# Changing a nanobody against a DUF4440 domain-containing protein

The target, a DUF4440 domain-containing protein: MTLQALQAAVADLNLRWDAAFNRGDAAALAALYDEQGAVLPAGGNAALGSAQIEALFAGAIDQGLHNHRIEQHAVIGDSEVATQRGRWSAQANGEGGLQTFSGHLTMVYRRQPDRSWRLITHIWN

The starting nanobody, numbered sequentially along its chain: QLQLVESGGGLVQAGGSMRLSCAASRNITNYAVGWHRQAPGKQRELVAKINDFGALYADSVKGRFTISRDNTKNTVYLQMNSLKVEDTAVYYCAAESIRRGEYYWGQGTQVTVSS

Predicted structure:
């Protein structure tokens, strides 16, 4: 697998991630993760496995977080495992207008038998 | 109904540290949680707010205070370091779910910083 192909696959996953979150579809978002995947949010508890991951992002949507965007900066890996380093941003309404949250992220993916990719680890600060 | 109970307040010397706790009566996964404070004769002000993506701080406490949450214990914490006399106030916990239109406040806990 070429680096260009890997970069394109990760970019597609970023667009699908943002689209699912931004339409409020926590179930579709959780489906992007491996069944035993892990999400490690800043300042909170880890979400381990599909049910906890779905609940975490459903909670974020209920809290009013929206307009999530991933900026892909670097991708490395091979045909079996890939990782990206990037930045994220999102917004929430608050007293006095929109509040912006942003930081760095790392996502790790594993190739599936059907040639798709799933997130196995996702952490941000 | 969501009930919020603050604890951990009291008297502390300037330069000292204190940790406040906000215990919720049920799961708080769907809420952003904040700490507000009101000093005598002043308006209530936001001190810190945490949601699932991150935290925000008032400029006056940035670098000294840290908000954190533990959803498995339905609790939010405010770690206060390098306390100043001007941090003296009643500290209130508040929870909000904007999508659900839900807003809850605790009864407050007194923090007094002596010189």
């Amino acid at each position: 697998m070429t680096l260009q192909a890997l970069q394109a696959a990760v970019a597609d996953l970023n667009l699908r991630w943002d689209a699912a979150f931004n339409r409020g579809d926590a179930a579709a978002l959780a489906a992007l993760y491996d069944e035993q995947g892990a999400v490690l949010p800043a300042g909170g508890n880890a979400a381990l496995g599909s049910a906890q991951i779905e609940a975490l992002f459903a909670g974020a949507i209920d809290q009013g977080l929206h307009n999530h965007r991933i900026e892909q900066h670097a991708v490395i890996g091979d045909s079996e495992v890939a990782t990206q380093r990037g930045r994220w941003s999102a917004q929430a309404n608050g007293e006095g207008g929109l509040q912006t949250f942003s930081g760095h992220l790392t996502m790790v993916y594993r190739r599936q038998p059907d040639r798709s990719w799933r997130l196995i680890t996702h952490i941000w600060n | 109904q969501l009930q919020l109970v603050e604890s951990g307040g009291g008297l502390v010397q300037a330069g000292g540290s204190m940790r406040l706790s906000c215990a919720a009566s049920r799961n708080i996964t769907n809420y952003a949680v904040g700490w507000h404070r009101q000093a005598p004769g002043k308006q209530r002000e936001l001190v810190a707010k945490i949601n699932d993506f991150g935290a925000l701080y008032a400029d006056s406490v940035k670098g000294r205070f840290t908000i954190s949450r533990d959803n498995t214990k339905n609790t939010v914490y405010l770690q206060m370091n390098s306390l100043k006399v001007e941090d003296t106030a009643v500290y209130y916990c508040a929870a909000e779910s904007i999508r659900r239109g839900e807003y809850y406040w605790g009864q407050g806990t007194q923090v007094t910083v002596s010189s």

All structures and binding outcomes here were computed, and none has been checked by experiment.

## I98G

The binder's Ile98, in CDR3, rested against target Asn93 and shared a backbone hydrogen bond with target Asp62. With I98G, predicted binding went up, and this mutant became the running best.

Gly98 bonded to the backbone of target Gln63 instead. Glycine's flexibility probably let the loop settle more comfortably at the end of the target's helix.

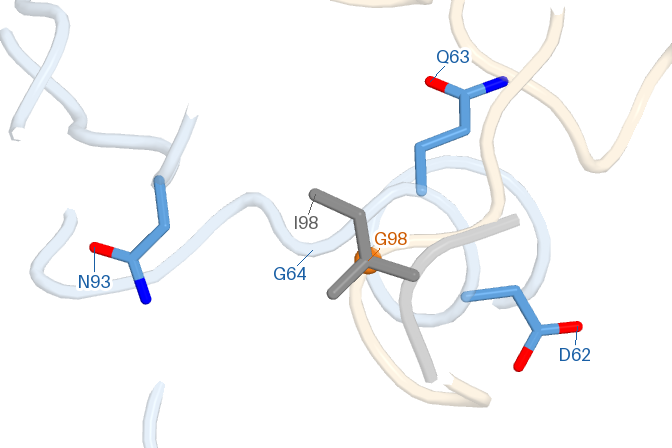
I98G beside target Asp62, Gln63, Gly64 and Asn93, with the old side chain in gray, the new residue in orange and the target in blue. Only one of the repeated predictions is pictured each time, with dashes for its possible hydrogen bonds; the text counts only contacts that most of the models share.

## G98R

This change replaced the glycine that had just bonded to target Gln63. For G98R, the model expected binding to fall, so Gly98 stayed.

Arg98 returned to isoleucine's contacts with target Asp62 and Asn93. Two very different side chains had produced the same arrangement, suggesting that bulk or lost flexibility was the problem.

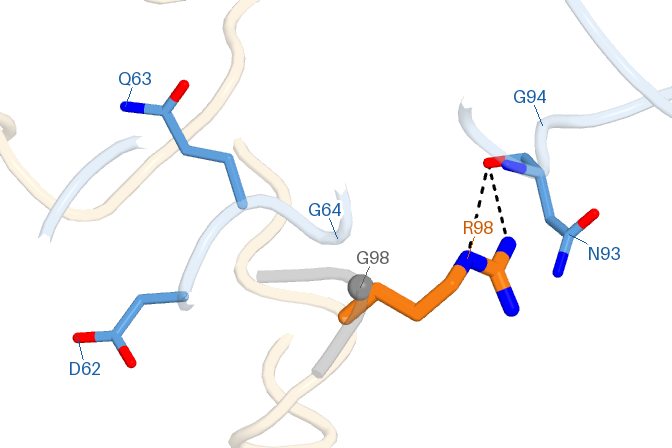
G98R near target Asp62, Gln63 and Asn93.

## R100P

Arg100, in the binder's CDR3, formed a salt bridge with target Asp62. The R100P mutant was predicted to bind far more loosely than the running best and was dropped.

Pro100 made no lasting contact, and the nanobody docked differently. Proline removed the positive charge and may also have distorted the loop.

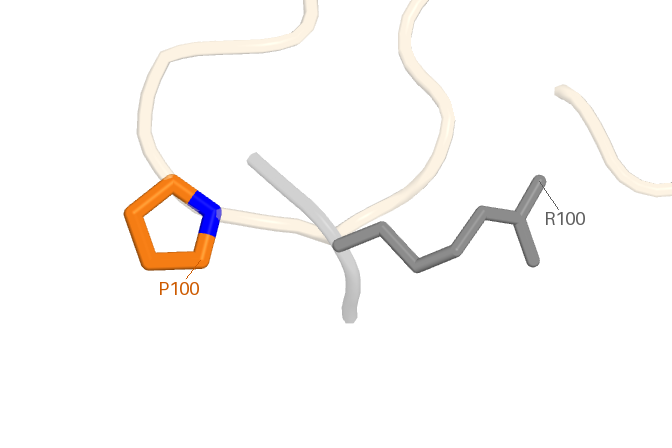
R100P, with the old binder laid onto the new pose and no target residue close enough to draw.

## G54W

The binder's Gly54, in CDR2, only grazed target Phe101. G54W brought a large predicted loss of affinity and was discarded.

In an altered pose, Trp54 met target Pro41, Leu56, Gly59, Ala60 and Gln63, and hydrogen-bonded to that leucine's backbone. The big ring probably could not fit without displacing the binder.

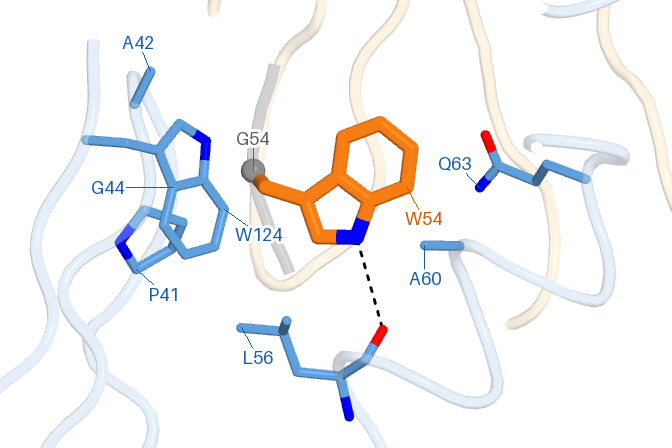
G54W near target Pro41, Leu56, Ala60 and Gln63, with the old binder laid onto the new pose.

## L56V

The binder's own Leu56, in CDR2, lay against Gln99 and Phe101 on a target strand. With L56V, predicted binding went down, so leucine remained.

Val56 reached only Phe101, probably because it was too short to span both residues. A new contact between binder Trp105 and target Glu95 did not compensate.

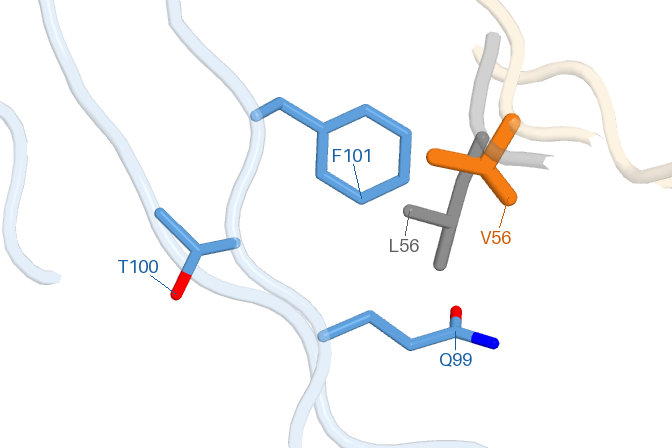
L56V beside target Gln99, Thr100 and Phe101.

## Y31N

In the binder's CDR1, Tyr31 hydrogen-bonded through its backbone to target Gln63. For Y31N, the model expected binding to fall, and tyrosine was kept.

Asn31 hardly reached Gln63. Binder Tyr103 gained a hydrogen bond to target Glu95, but binder Asn30, Ser97 and Gly98 lost theirs to target Asp62 or Gln63. The tyrosine ring may have helped position both loops.

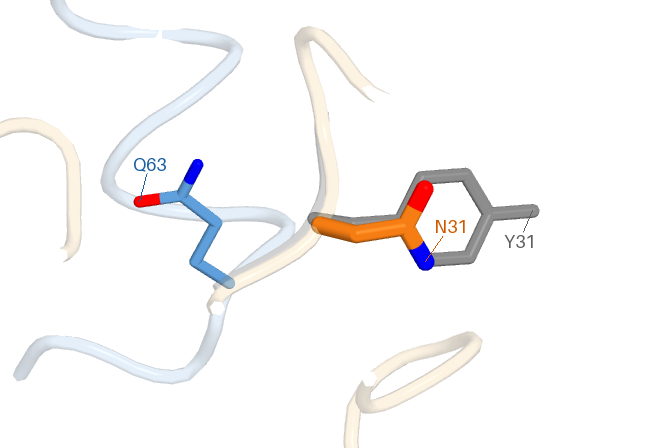
Y31N beside target Gln63.

## A32T

The next CDR1 residue, Ala32, just brushed target Gln63. The A32T mutant was modelled as a far looser binder than the running best and was set aside.

Thr32 made equally little contact. Binder Lys49 and Asp52 lost their packing against target Gln99 and Leu56, respectively, while binder Asn71 gained a hydrogen bond to target Asn45. These modest shifts did not explain so large a drop.

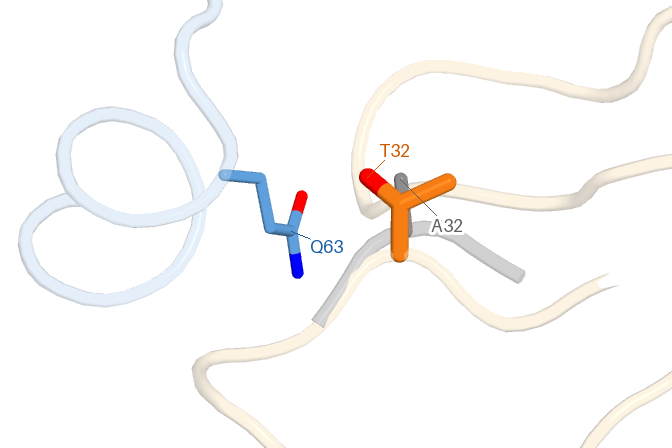
A32T beside target Gln63.

## A32V

Valine was then tried in place of the same alanine, at the fringe of target Gln63. A32V gave a predicted affinity loss, and Ala32 stayed.

Val32 did press against Gln63, and contacts formed elsewhere with target Gly43 and Asn45, but binder Gly98 lost its bond to Gln63. Threonine and valine both branch near the backbone, so this position may have had little room for branching.

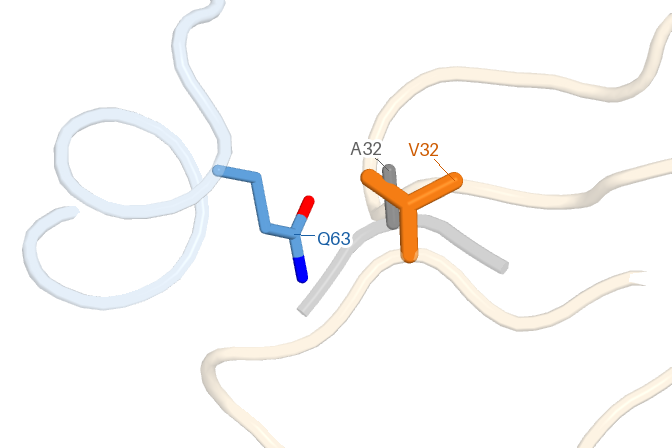
A32V beside target Gln63.

## F53W/A55I/L56V

Three CDR2 residues changed together. Phe53 filled a target pocket lined by Phe21, Phe57, Ala60, Leu65, His68, Trp88, Ala90 and Trp124. Binder Ala55 skimmed target Phe101, and binder Leu56 touched target Gln99 and Phe101. With F53W/A55I/L56V, predicted binding went down sharply, and the set was rejected.

The model could not place this nanobody reliably. Tryptophan may have overfilled the pocket, but its effect was not isolated, and L56V had already been unfavorable alone.

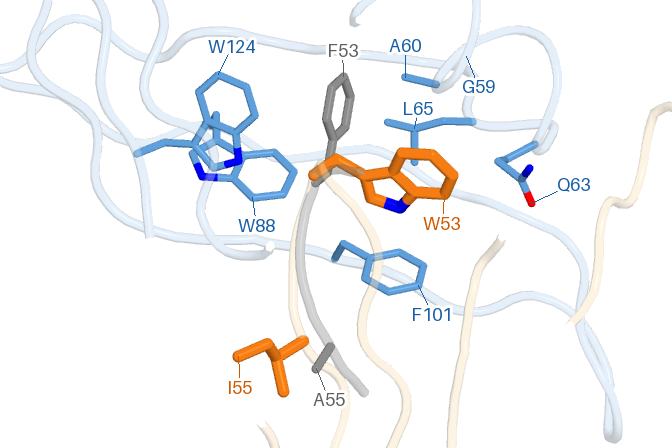
F53W and A55I near target Ala60, Leu65, Trp88, Phe101 and Trp124.

## D52Y

The binder's Asp52, in CDR2, sat against Leu56, Ala60 and Gln63 on a target helix, hydrogen-bonding to the last two. For D52Y, the model expected binding to fall, so aspartate remained.

Tyr52 added contact with target Gly59 and kept its backbone bond to Gln63, but the side-chain hydrogen bonds vanished. Binder Asn30 also let go of target Asp62. A short polar group apparently suited this spot better than a broad ring.

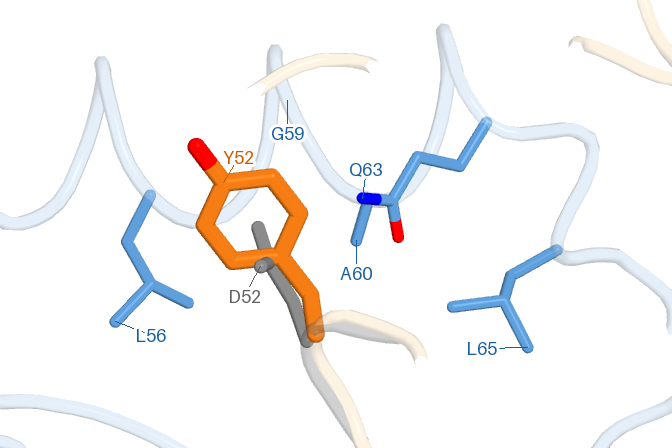
D52Y near target Leu56, Gly59, Ala60 and Gln63.

## D52N/F53I/R99S

This mutant altered the binder's helix-bonding Asp52, its pocket-filling Phe53 and CDR3's Arg99, which touched target Ile61 and Asp62. D52N/F53I/R99S was predicted to bind about as well as the running best, which stayed in place.

Asn52 kept the bonds to target Gln63 and swapped a bond to target Ala60 for one to target Leu56. Ile53 reached less of the pocket, while Ser99 lost Ile61 but hydrogen-bonded to Asp62's backbone. New contacts with target Gly43 and Asn45 may have offset the losses.

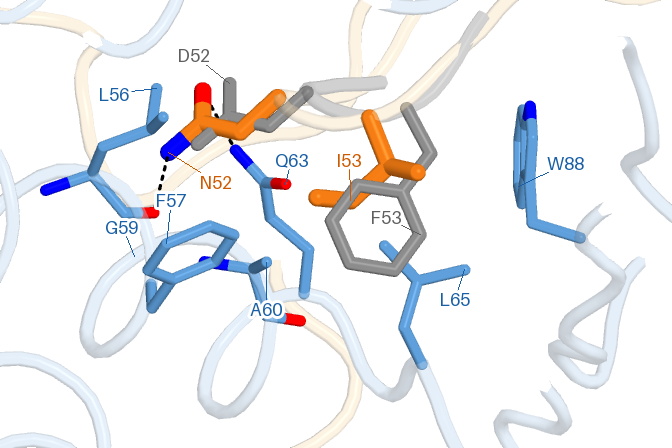
F53I and D52N near target Leu56, Ala60, Gln63, Leu65 and Trp88.

## R100F

The binder's Arg100, salt-bridged to target Asp62, was next changed to phenylalanine. R100F produced a large predicted affinity loss and was dropped.

No dependable docking arrangement emerged. Since proline and phenylalanine differ greatly in shape, the missing positive charge was the simplest explanation for both results.

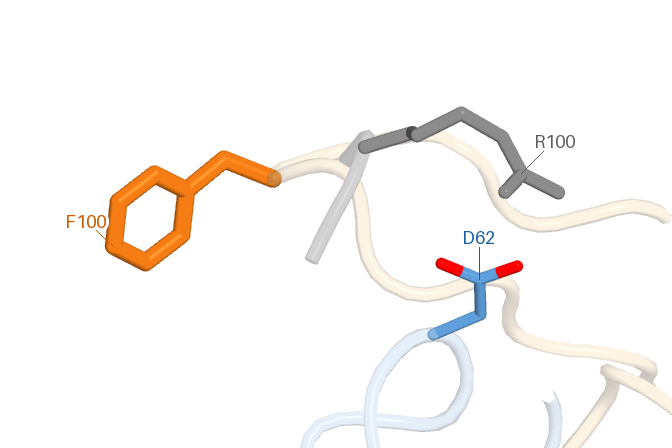
R100F laid onto the earlier design's pose, beside target Asp62.

## N51T

Asn51, in the binder's CDR2, leaned on target Leu65 and Phe101. With N51T, predicted binding went up, and the change joined I98G in the running best.

Thr51 touched only Phe101. Binder Ala32 gained contact with target Gln63, while binder Tyr31 lost its bond there. The contacts offered no clear explanation, though the less polar threonine may have suited these hydrophobic neighbors.

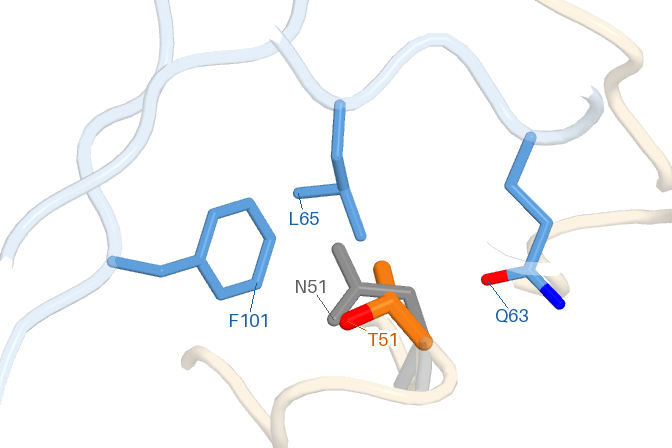
N51T near target Gln63, Leu65 and Phe101.

## F53Y

Besides filling the pocket, the binder's Phe53 hydrogen-bonded through its backbone to target Trp124. For F53Y, the model expected binding to fall steeply, so the change was discarded.

Tyr53 kept most pocket contacts but lost target Ala90 and the bond to Trp124. Its added hydroxyl was probably costly to bury in a snug, mostly nonpolar space.

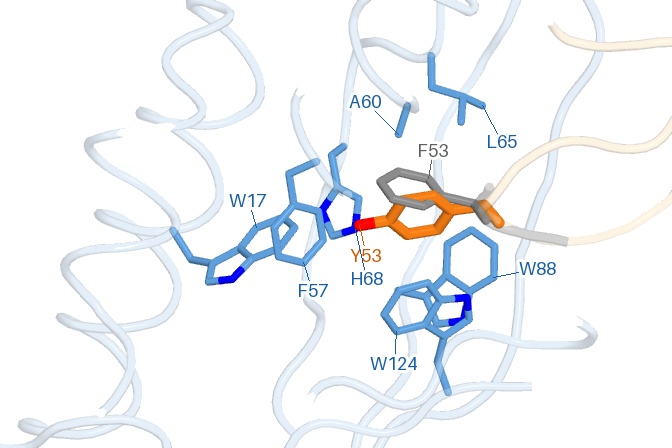
F53Y among target Trp17, Phe57, Leu65, His68, Trp88 and Trp124.

## D52N

The binder's Asp52, bonded to target Ala60 and Gln63, now became asparagine with no accompanying changes. Predicted binding for D52N was on par with the running best, and aspartate was retained.

Asn52 again bonded to target Gln63 and the backbone of target Leu56. Elsewhere, contacts with target Gly43 appeared, and binder Arg44 lost a salt bridge to target Glu95. Size and hydrogen bonding seemed to matter more than charge at position 52.

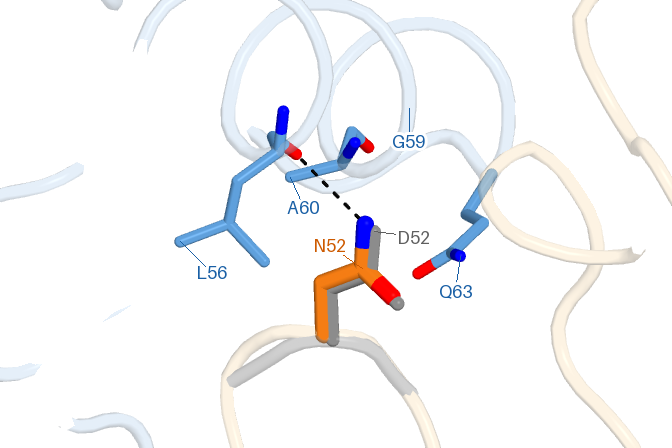
D52N near target Leu56, Gly59, Ala60 and Gln63.

## F53L/A55I/S97R

In the binder, Phe53 occupied the pocket, Ala55 grazed target Phe101, and CDR3's Ser97 hydrogen-bonded to the backbone of target Asp62. F53L/A55I/S97R gave a predicted affinity gain and became the running best.

Leu53 kept the bond to target Trp124 and all pocket contacts except His68 and Ala90. Ile55 only brushed target Gly43 and Phe101. Arg97 lay against Asp62, which gained packing from binder Arg100 but lost contact with binder Asn30. Leucine's fit or the extra positive charge may have helped, but no change was tested alone.

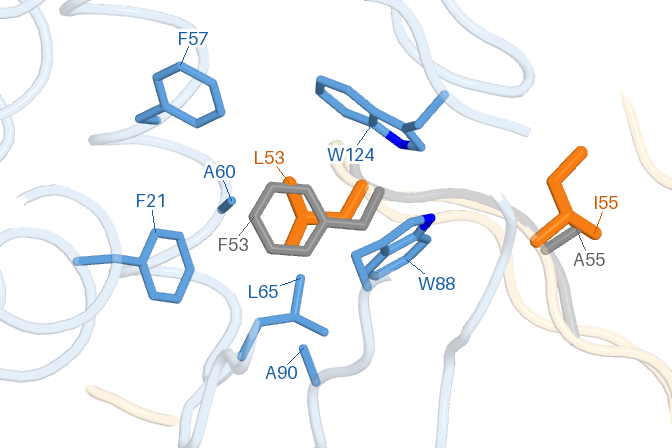
F53L and A55I with target Phe21, Phe57, Leu65, Trp88 and Trp124.

## N51T/F53L/A55I/S97R/I98G together

The best design overall carried these five changes: QLQLVESGGGLVQAGGSMRLSCAASRNITNYAVGWHRQAPGKQRELVAKITDLGILYADSVKGRFTISRDNTKNTVYLQMNSLKVEDTAVYYCAAERGRRGEYYWGQGTQVTVSS

It was predicted to bind far better than the starting nanobody, with a confidently modelled interface.

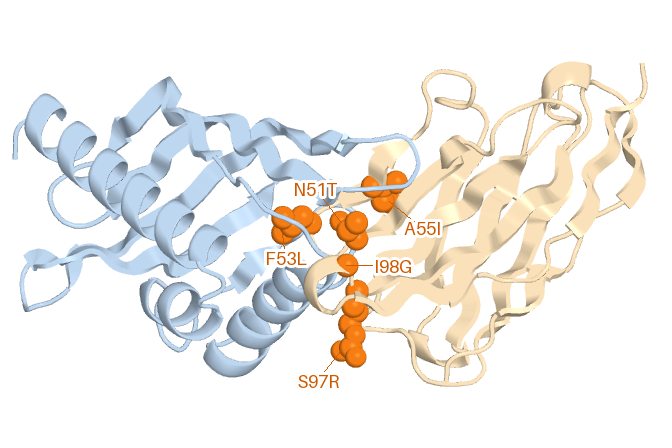
The whole final complex, with the target in pale blue, the binder in pale orange and the changed side chains as orange spheres.

## What this target wants

The predictions favored a hydrophobic side chain at binder position 53, seated in the target pocket around Phe21, Phe57, Leu65, Trp88 and Trp124. Phenylalanine served, as did leucine alongside other changes. Nearby on the binder, they favored threonine at 51, a short hydrogen-bonding residue at 52, and leucine at 56 to reach both target Gln99 and Phe101.

The other anchor was the end of the target helix, at Asp62 and Gln63. There the model preferred a binder with arginine at 100 for the salt bridge, glycine at 98, and backbone hydrogen bonds from 98 and 99, with Tyr31 and Ala32 left intact.

The predictions argued against removing the binder's charge at 100, branching at 32, placing large rings at 52 or 54, or putting tyrosine in the pocket. Several unfavorable mutants gained contacts, so touching more of the target appeared to matter less than keeping both anchors seated.